# Substitutions in a nanobody against a helix-turn-helix protein

The target is a helix-turn-helix domain-containing protein from Eubacteriales.

Target sequence: MNKYTPPDFETIQKANAGDFAAMQKLLAHYNAYIMFFATHNGVVNYVYAEEIKARLMKAVLKFDIDR

Starting nanobody, numbered sequentially along the chain: EVQLVESGGGLVQPGGSLRLSCAASGRTISSYSMAWFRQAPGQEREFVAGIGGLIDLPLYADSVRGRFTNSRDNSKNTLYLQMNSLRAEDTAVYYCAAEPEGSPFPSIFPESYDYWGQGTLVTVSS

The predicted pose of the binder on its target:
């Protein structure tokens, strides 16, 4: 898993506003982390991976970008 | 300027339980990425569990999943690690770490974290 690199701010702004393509870019950006935490004994738990993704999307939509 | 102080370490028999606390002061940590790391003698610091700044979902290293529970109490500005079913290989100094510009996920890399506690020793011995 690679060290954390933040996504660009424009992508965050667009995803926060509900832009589907920007949200897909964020999911792709964090995919290595999602798969790392969803993998148990070398086997991906795809149900858990989808839960992690859903939580990420919810958090991005709730984020108060004005601060 | 966040200060982190771990407590709750000690000597316990295999199969036993301990709860570690990481009390934060100076700043509210509700939006920080926070994690527990551990270091056994002669080993590098190893990620144990963490909570990212945006996602309030505890995430775990494979070796502790199902045995450890990580939680954050924002009203007390404190991170907890409940350790159950302890094994000899869990023996280590446990460190709390925090990063103020948090990713939605906790980093598994120690160099990502700005603030560290002094550590608390956990010894699991028969």
């Amino acid at each position: 898993m690679n060290k954390y690199t933040p996504p660009d701010f424009e992508t965050i702004q667009k995803a926060n506003a509900g832009d589907f393509a920007a949200m897909q870019k964020l999911l792709a950006h964090y995919n290595a982390y999602i798969m790392f935490f969803a993998t148990h004994n070398g086997v991906v738990n795809y149900v858990y991976a989808e839960e992690i993704k859903a939580r990420l999307m919810k958090a991005v939509l709730k984020f108060d970008i004005d601060r | 300027e966040v200060q982190l102080v771990e407590s709750g370490g000690g000597l316990v028999q295999p199969g036993g339980s301990l709860r570690l606390s990481c009390a934060a002061s100076g700043r509210t940590i509700s939006s920080y990425s926070m994690a527990w790391f551990r270091q056994a003698p002669g080993q590098e610091r190893e990620f144990v569990a963490g909570i990212g700044g945006l996602i309030d979902l505890p995430l775990y290293a494979d070796s502790v999943r199902g045995r450890f529970t990580n939680s954050r109490d924002n009203s007390k500005n404190t991170l907890y690690l409940q350790m159950n079913s302890l094994r000899a290989e869990d023996t280590a100094v446990y460190y709390c770490a925090a990063e103020p510009e948090g990713s939605p996920f906790p980093s598994i890399f120690p160099e990502s974290y700005d603030y560290w506690g002094q550590g608390t020793l956990v010894t699991v011995s028969s």

All structures and binding effects here are model predictions, and experiments might show something different.

## I55D

The first candidate puts I55D into CDR2, and predicted affinity is lower than for the starting design. Binder I55 rests against the target's helical residues R55 and L56, whereas the aspartate version cannot be placed reliably on the target. An acid beside an arginine looks attractive, but this spot probably needs nonpolar contact. The starting design remains the current lead.

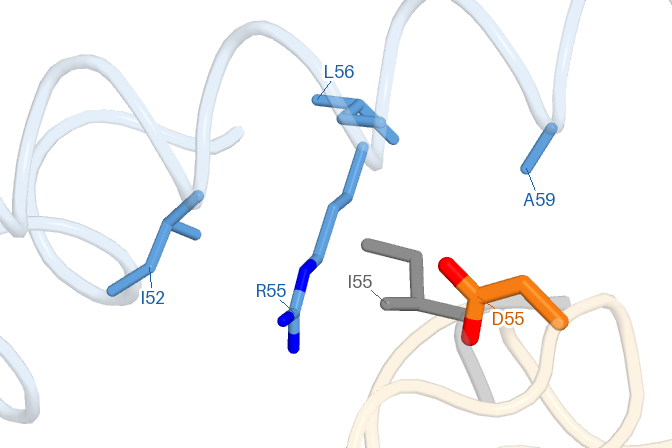
I55D is shown with the old side chain in gray, the new one in orange, and target I52, R55, L56 and A59 in blue. Only one of the repeated predictions is pictured each time, with dashes for its possible hydrogen bonds; the text goes by what most predictions agree on, which may be fewer bonds.

## L57M and S107Q

Combining L57M in CDR2 with S107Q in CDR3 raises predicted affinity. Where the leucine reaches only target R55, the longer, flexible methionine also lies along Y48, E51 and I52. Binder S107 has no consistent partner, while glutamine reaches far enough to hydrogen-bond with target Y33. Either substitution could account for the gain, and both are carried forward.

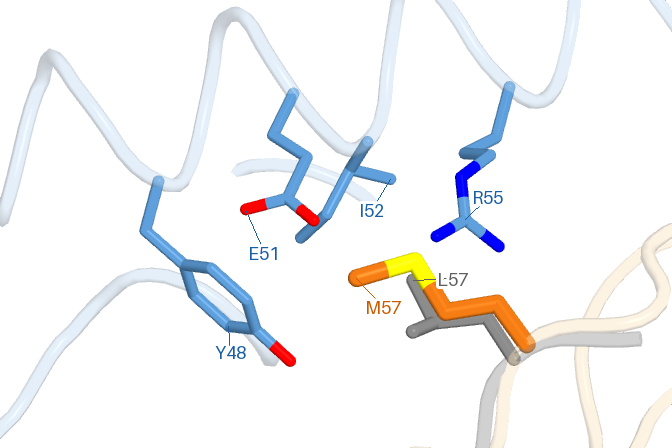
L57M is shown beside target Y48, E51, I52 and R55.

## S112E

With S112E in CDR3, predicted affinity is higher, and this becomes the current lead. The serine only grazes target K3, and the glutamate does little more with K3 and Y4. However, neighboring binder E111 gains a salt bridge to K3, and the backbone of binder D56 hydrogen-bonds to target R55. Extra negative charge plausibly suits the lysine in the target's N-terminal loop.

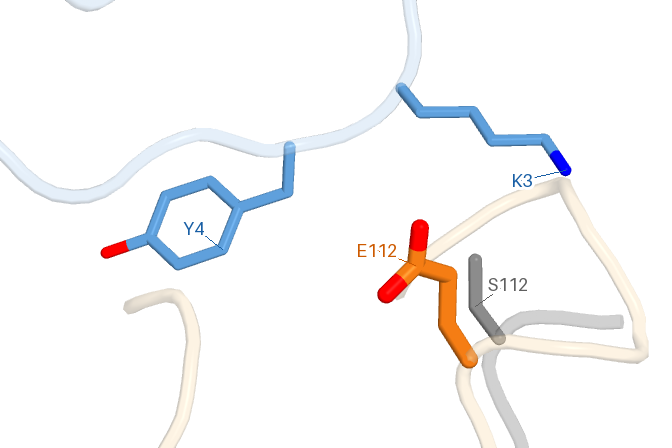
S112E appears with target K3 and Y4.

## L59P

The CDR2 substitution L59P lowers predicted affinity and is dropped. Binder L59 contacts both F37 and I52 of the target, while proline only skims F37. Nearby contacts shift too, with binder L54 losing target A59 and F63. Proline's short reach and constrained backbone may both contribute.

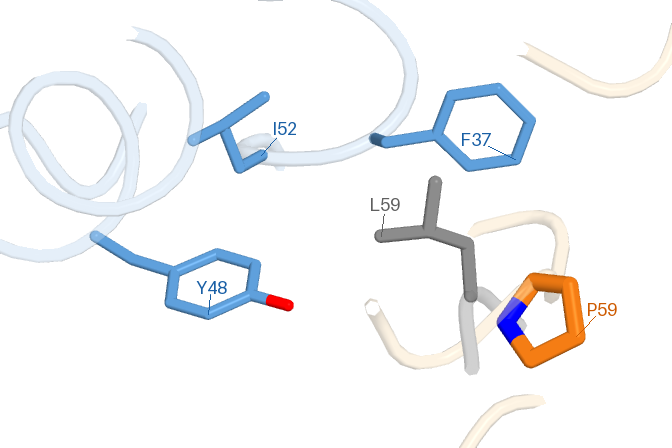
L59P is drawn among target F37, Y48 and I52.

## D56I and E112L

This candidate pairs D56I in CDR2 with E112L in CDR3, and its predicted affinity falls below the current lead's. The backbone hydrogen bond from binder position 56 to target R55 disappears, and binder I55 loses R55 as well. Leucine at 112 gives up the light contact with target K3 and Y4. Both regions suffer, so the cost cannot be assigned to one substitution.

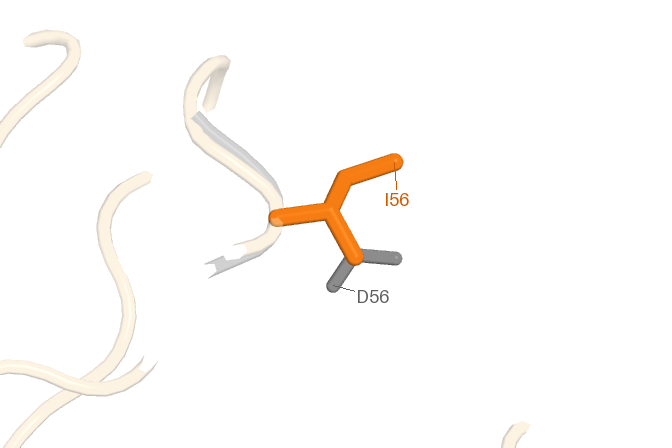
D56I is shown with no target residue near enough to draw.

## G102R

G102R in CDR3 gives higher predicted affinity and joins the current lead. Glycine only brushes target Y4, whereas R102 hydrogen-bonds to it through the binder's backbone. The benefit may therefore come from steadying a flexible loop more than from the new charge. Elsewhere, framework R65 gains a hydrogen bond to the backbone of target T39, and binder D56 loses its bond to target R55.

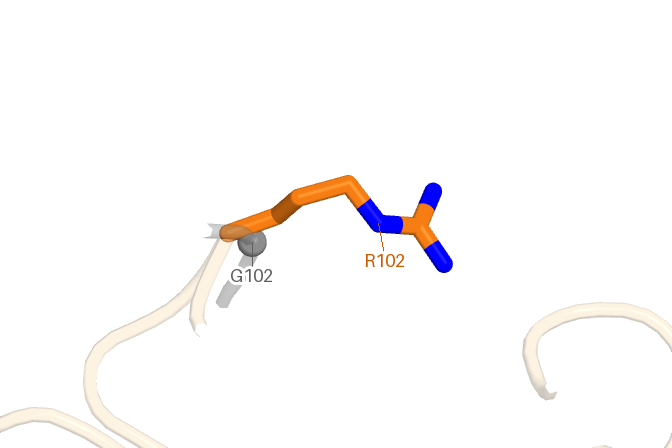
G102R is seen close up, with no target residue within drawing range.

## E112R

Reversing a CDR3 charge with E112R makes predicted affinity much lower. In the current lead the glutamate lies against target K3, but arginine settles against Y4 instead. Binder R102 and S103 lose their contacts with that tyrosine, and binder F109 loses target N2. Repulsion from the lysine could be disturbing this whole patch.

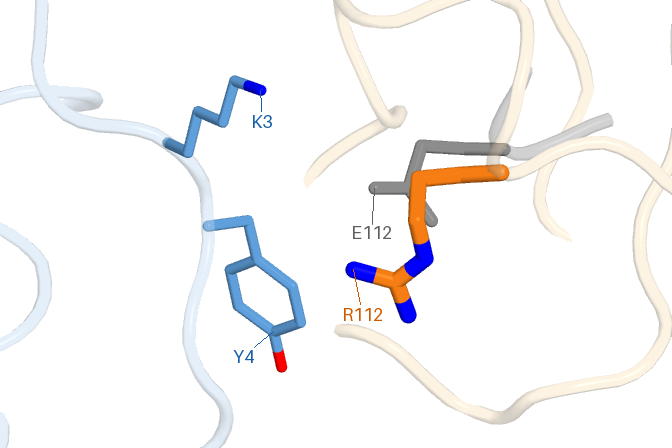
E112R is shown next to target K3 and Y4.

## F105L

Predicted affinity drops with F105L in CDR3. The phenylalanine sits among target Y30, Y33, F37, I52 and L56, a hydrophobic cluster of helical residues, and leucine retains only Y30. Being nonpolar is apparently not enough here: the site seems to need the breadth of the ring.

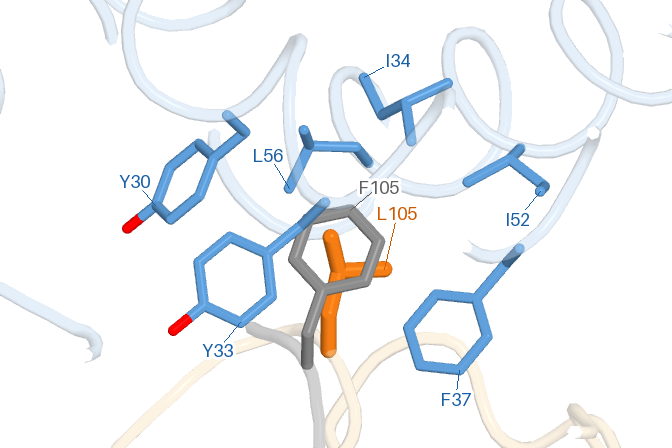
F105L is surrounded by target Y30, Y33, I34, F37, I52 and L56.

## D56L and P104A

Together, D56L in CDR2 and P104A in CDR3 yield lower predicted affinity. Binder position 56 has only marginal contact with target R55, whether it is aspartate or leucine. Binder P104 contacts target Y30 and L56, and alanine keeps only the tyrosine. Losing the proline's surface and rigidity is the likelier cause, although the pairing leaves that unproven.

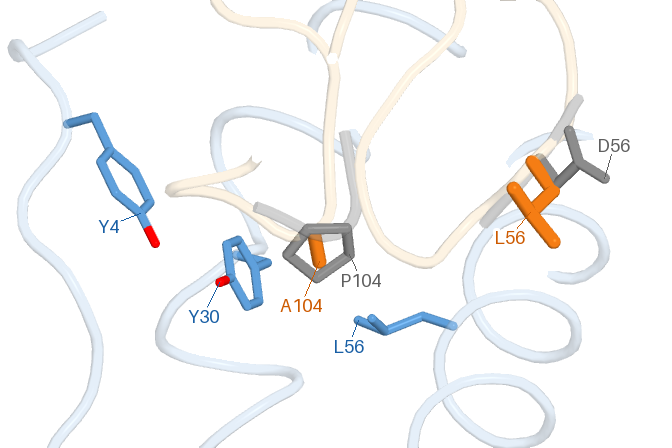
P104A and D56L are shown with target Y4, Y30 and L56.

## L59V and P104Y

The candidate with L59V in CDR2 and P104Y in CDR3 has lower predicted affinity than the current lead. Tyrosine preserves the proline's contacts with target Y30 and L56 and extends to A59 and V60. The shorter valine holds target F37 but loses I52. The added surface does not rescue the pair, perhaps because reaching I52 or keeping CDR3 rigid matters more.

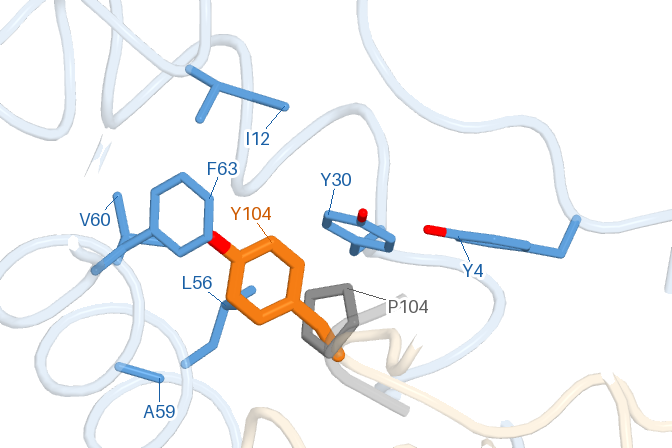
P104Y is drawn with target residues including Y30, L56, A59 and V60.

## D56S

D56S in CDR2 leaves predicted affinity essentially unchanged, and the current lead keeps its aspartate. Both side chains merely graze target R55, which suggests that the negative charge at this position contributes little.

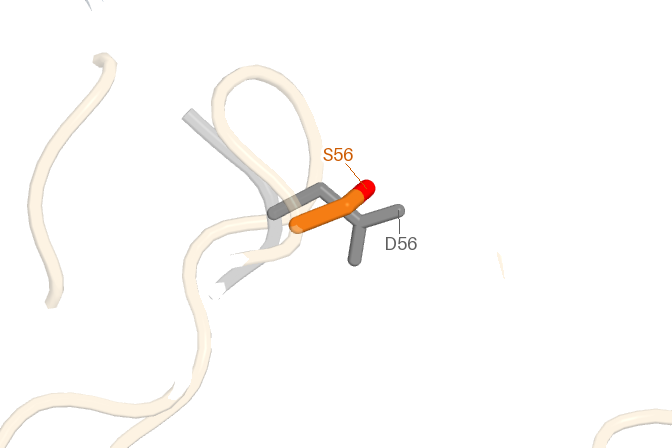
D56S is pictured without target residues, as none lies close enough.

## E112I

With the CDR3 substitution E112I, predicted affinity is far lower. Isoleucine still lies against target K3, and binder D56 even recovers its backbone hydrogen bond to target R55, so the contacts alone do not explain the loss. Taken with the serine and arginine results, it suggests that negative charge near the lysine is what counts.

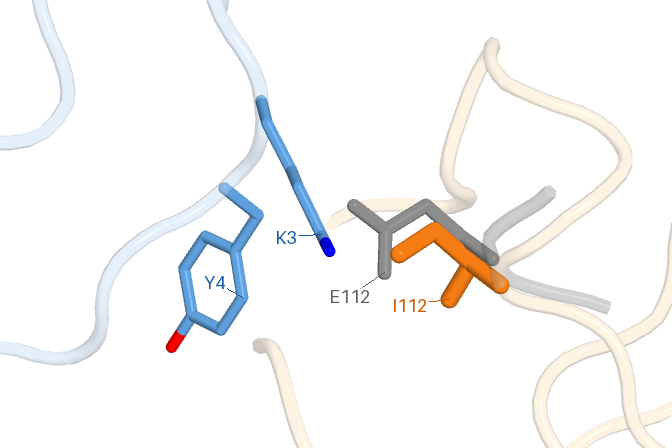
E112I appears alongside target K3 and Y4.

## P58Q and L59V

The adjacent CDR2 substitutions P58Q and L59V reduce predicted affinity sharply. In the current lead, P58 only skims target Y48, while binder L59 spans target F37 and I52. The candidate has no dependable bound arrangement to compare. The proline may help shape CDR2, but its effect cannot be separated from that of shortening the leucine.

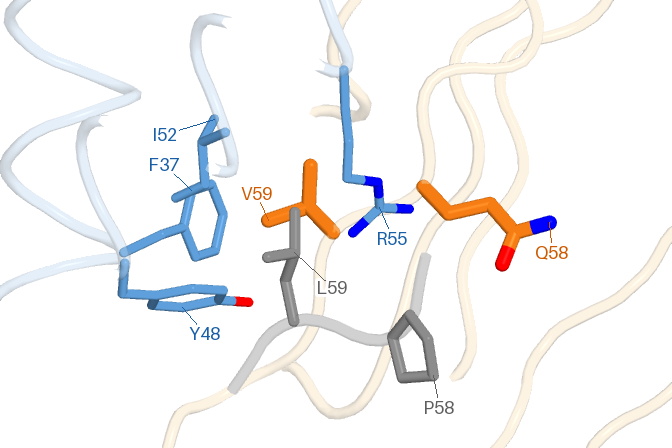
P58Q and L59V are shown near target F37, Y48, I52 and R55.

## Q107F and E111I

Placing Q107F and E111I in CDR3 lowers predicted affinity. Phenylalanine keeps the glutamine's contact with target Y4 but cannot make its hydrogen bond to Y33. Isoleucine makes fuller contact with target K3 than binder E111 does, yet it removes an acid from beside that lysine. Either loss could be responsible.

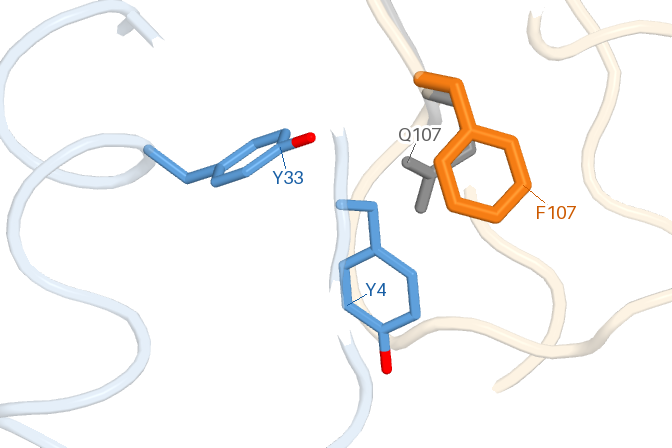
Q107F is drawn with target Y4 and Y33.

## Q107L and I108M

Predicted affinity rises with Q107L and I108M in CDR3, and both enter the current lead. Leucine stays against target Y4 while giving up the hydrogen bond to Y33, so that bond appears dispensable. Methionine touches the same target residues as isoleucine: M1, F36 and F37. The visible gain is at binder E111, which now rests against target K3 and forms a salt bridge with it. The pair may let the loop seat better, though neither substitution can be credited alone.

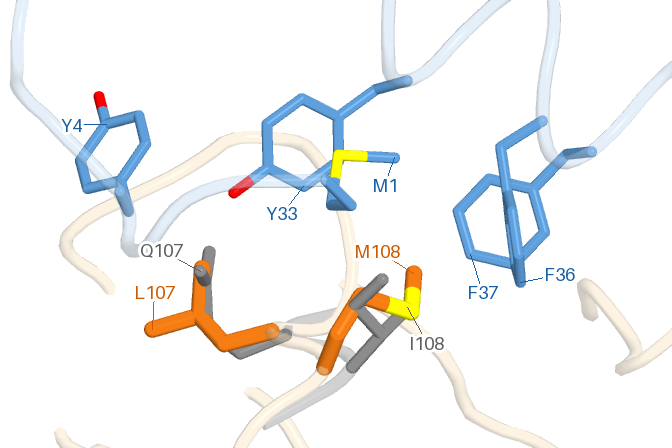
Q107L and I108M appear among target M1, Y4, Y33, F36 and F37.

## S103Q and L107V

S103Q and L107V, both in CDR3, give much lower predicted affinity. Both positions stay in contact with target Y4, and the glutamine even adds a hydrogen bond to it. Meanwhile, binder E111 loses its salt bridge to target K3, and binder E112 loses the hydrogen bond it makes to the Y4 backbone in the current lead. The new bond seems a poor trade for those interactions.

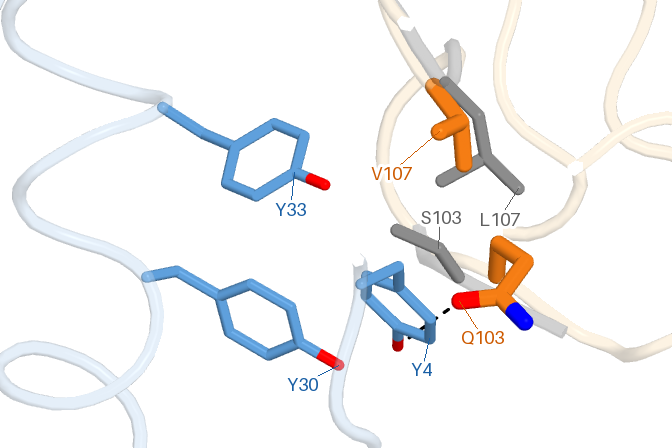
S103Q and L107V are shown with target Y4, Y30 and Y33.

## L54Y and F105Y

Introducing L54Y in CDR2 and F105Y in CDR3 sends predicted affinity far below the current lead's. Binder L54 normally contacts target F63, and binder F105 occupies the hydrophobic cluster. With both tyrosines, the modelled complex is too uncertain to read. Burying a hydroxyl at 105 could be costly, but so could the extra bulk at 54.

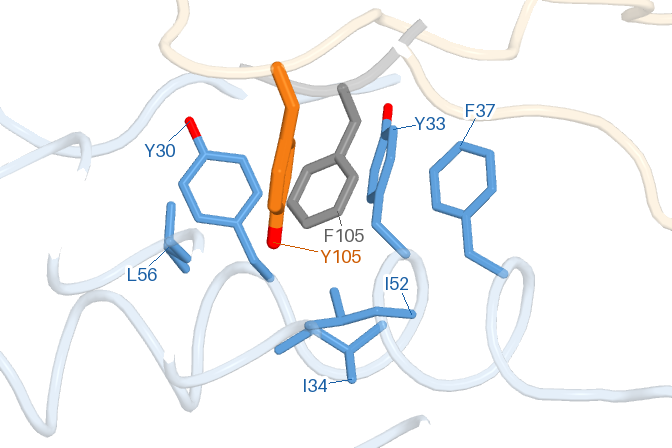
F105Y is seen amid target Y30, Y33, I34, F37, I52 and L56.

## E112P

E112P in CDR3 causes a large fall in predicted affinity. The glutamate lies against target K3 and hydrogen-bonds to the backbone of Y4, whereas proline finds no lasting contact. Binder M108 and F109 also lose target M1. Beyond removing the charge, proline may bend this stretch away from the target's N-terminus.

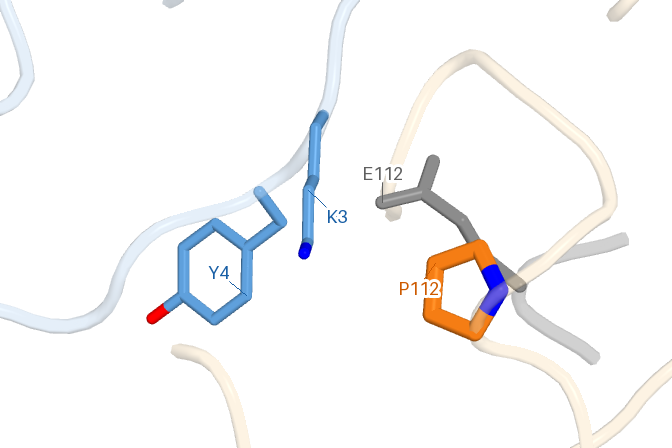
E112P is drawn beside target K3 and Y4.

## F105K

For F105K in CDR3, predicted affinity is much lower, and the current lead stands. Lysine abandons all of the ring's hydrophobic partners and contacts target Y4 instead. Its neighbors rearrange too, with binder P106 moving from target F37 to Y4. The likely reason is the cost of burying a charge in a nonpolar site.

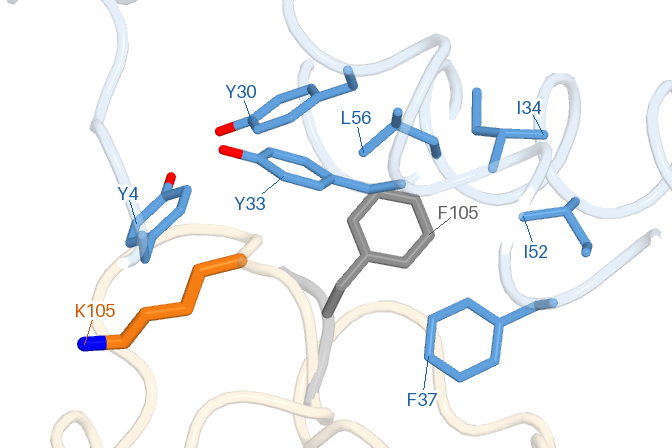
F105K is shown with target Y4, Y30, Y33, I34, F37, I52 and L56.

## The design with L57M, G102R, S107L, I108M and S112E

The best design overall is the candidate that adds Q107L and I108M to the earlier gains. Its predicted affinity is far higher than that of the starting nanobody, and its interface is modelled with confidence.

Final sequence: EVQLVESGGGLVQPGGSLRLSCAASGRTISSYSMAWFRQAPGQEREFVAGIGGLIDMPLYADSVRGRFTNSRDNSKNTLYLQMNSLRAEDTAVYYCAAEPERSPFPLMFPEEYDYWGQGTLVTVSS

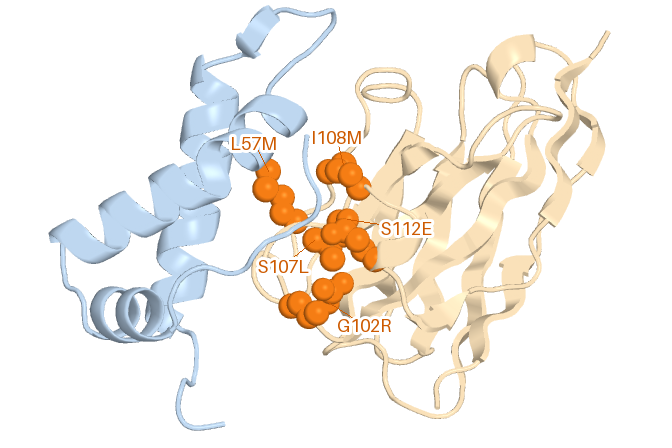
The whole final complex is shown with the target in pale blue, the binder in pale orange, and side chains that differ from the start as orange spheres.

## What this target wants from a binder

Against the target's helices, the predictions favor well-fitted nonpolar side chains. Binder F105 is central, contacting target Y30, Y33, I34, F37, I52 and L56, with binder P104 and P106 alongside. In CDR2, they favor isoleucine at 55 and leucine at 59, and methionine at 57 broadens the contact as part of an improved pair. Binder position 56 accepts serine as readily as aspartate. Framework F47, D62 and R65 also meet the target, but remain untested.

At the target's N-terminal loop, the predictions favor acidic binder residues near K3. The evidence is strongest for E112, while E111 supplies the modelled salt bridge. Arginine is preferred to glycine at binder position 102, where the backbone bonds to target Y4. Binder L107 and M108 are favored as a pair, covering target M1, Y4, F36 and F37.

On the binder, the predictions argue against aspartate at 55, proline at 59, a smaller or charged side chain at 105, and loss of the acid at 112. They also discourage gaining a contact at the expense of the interactions around target K3 and Y4.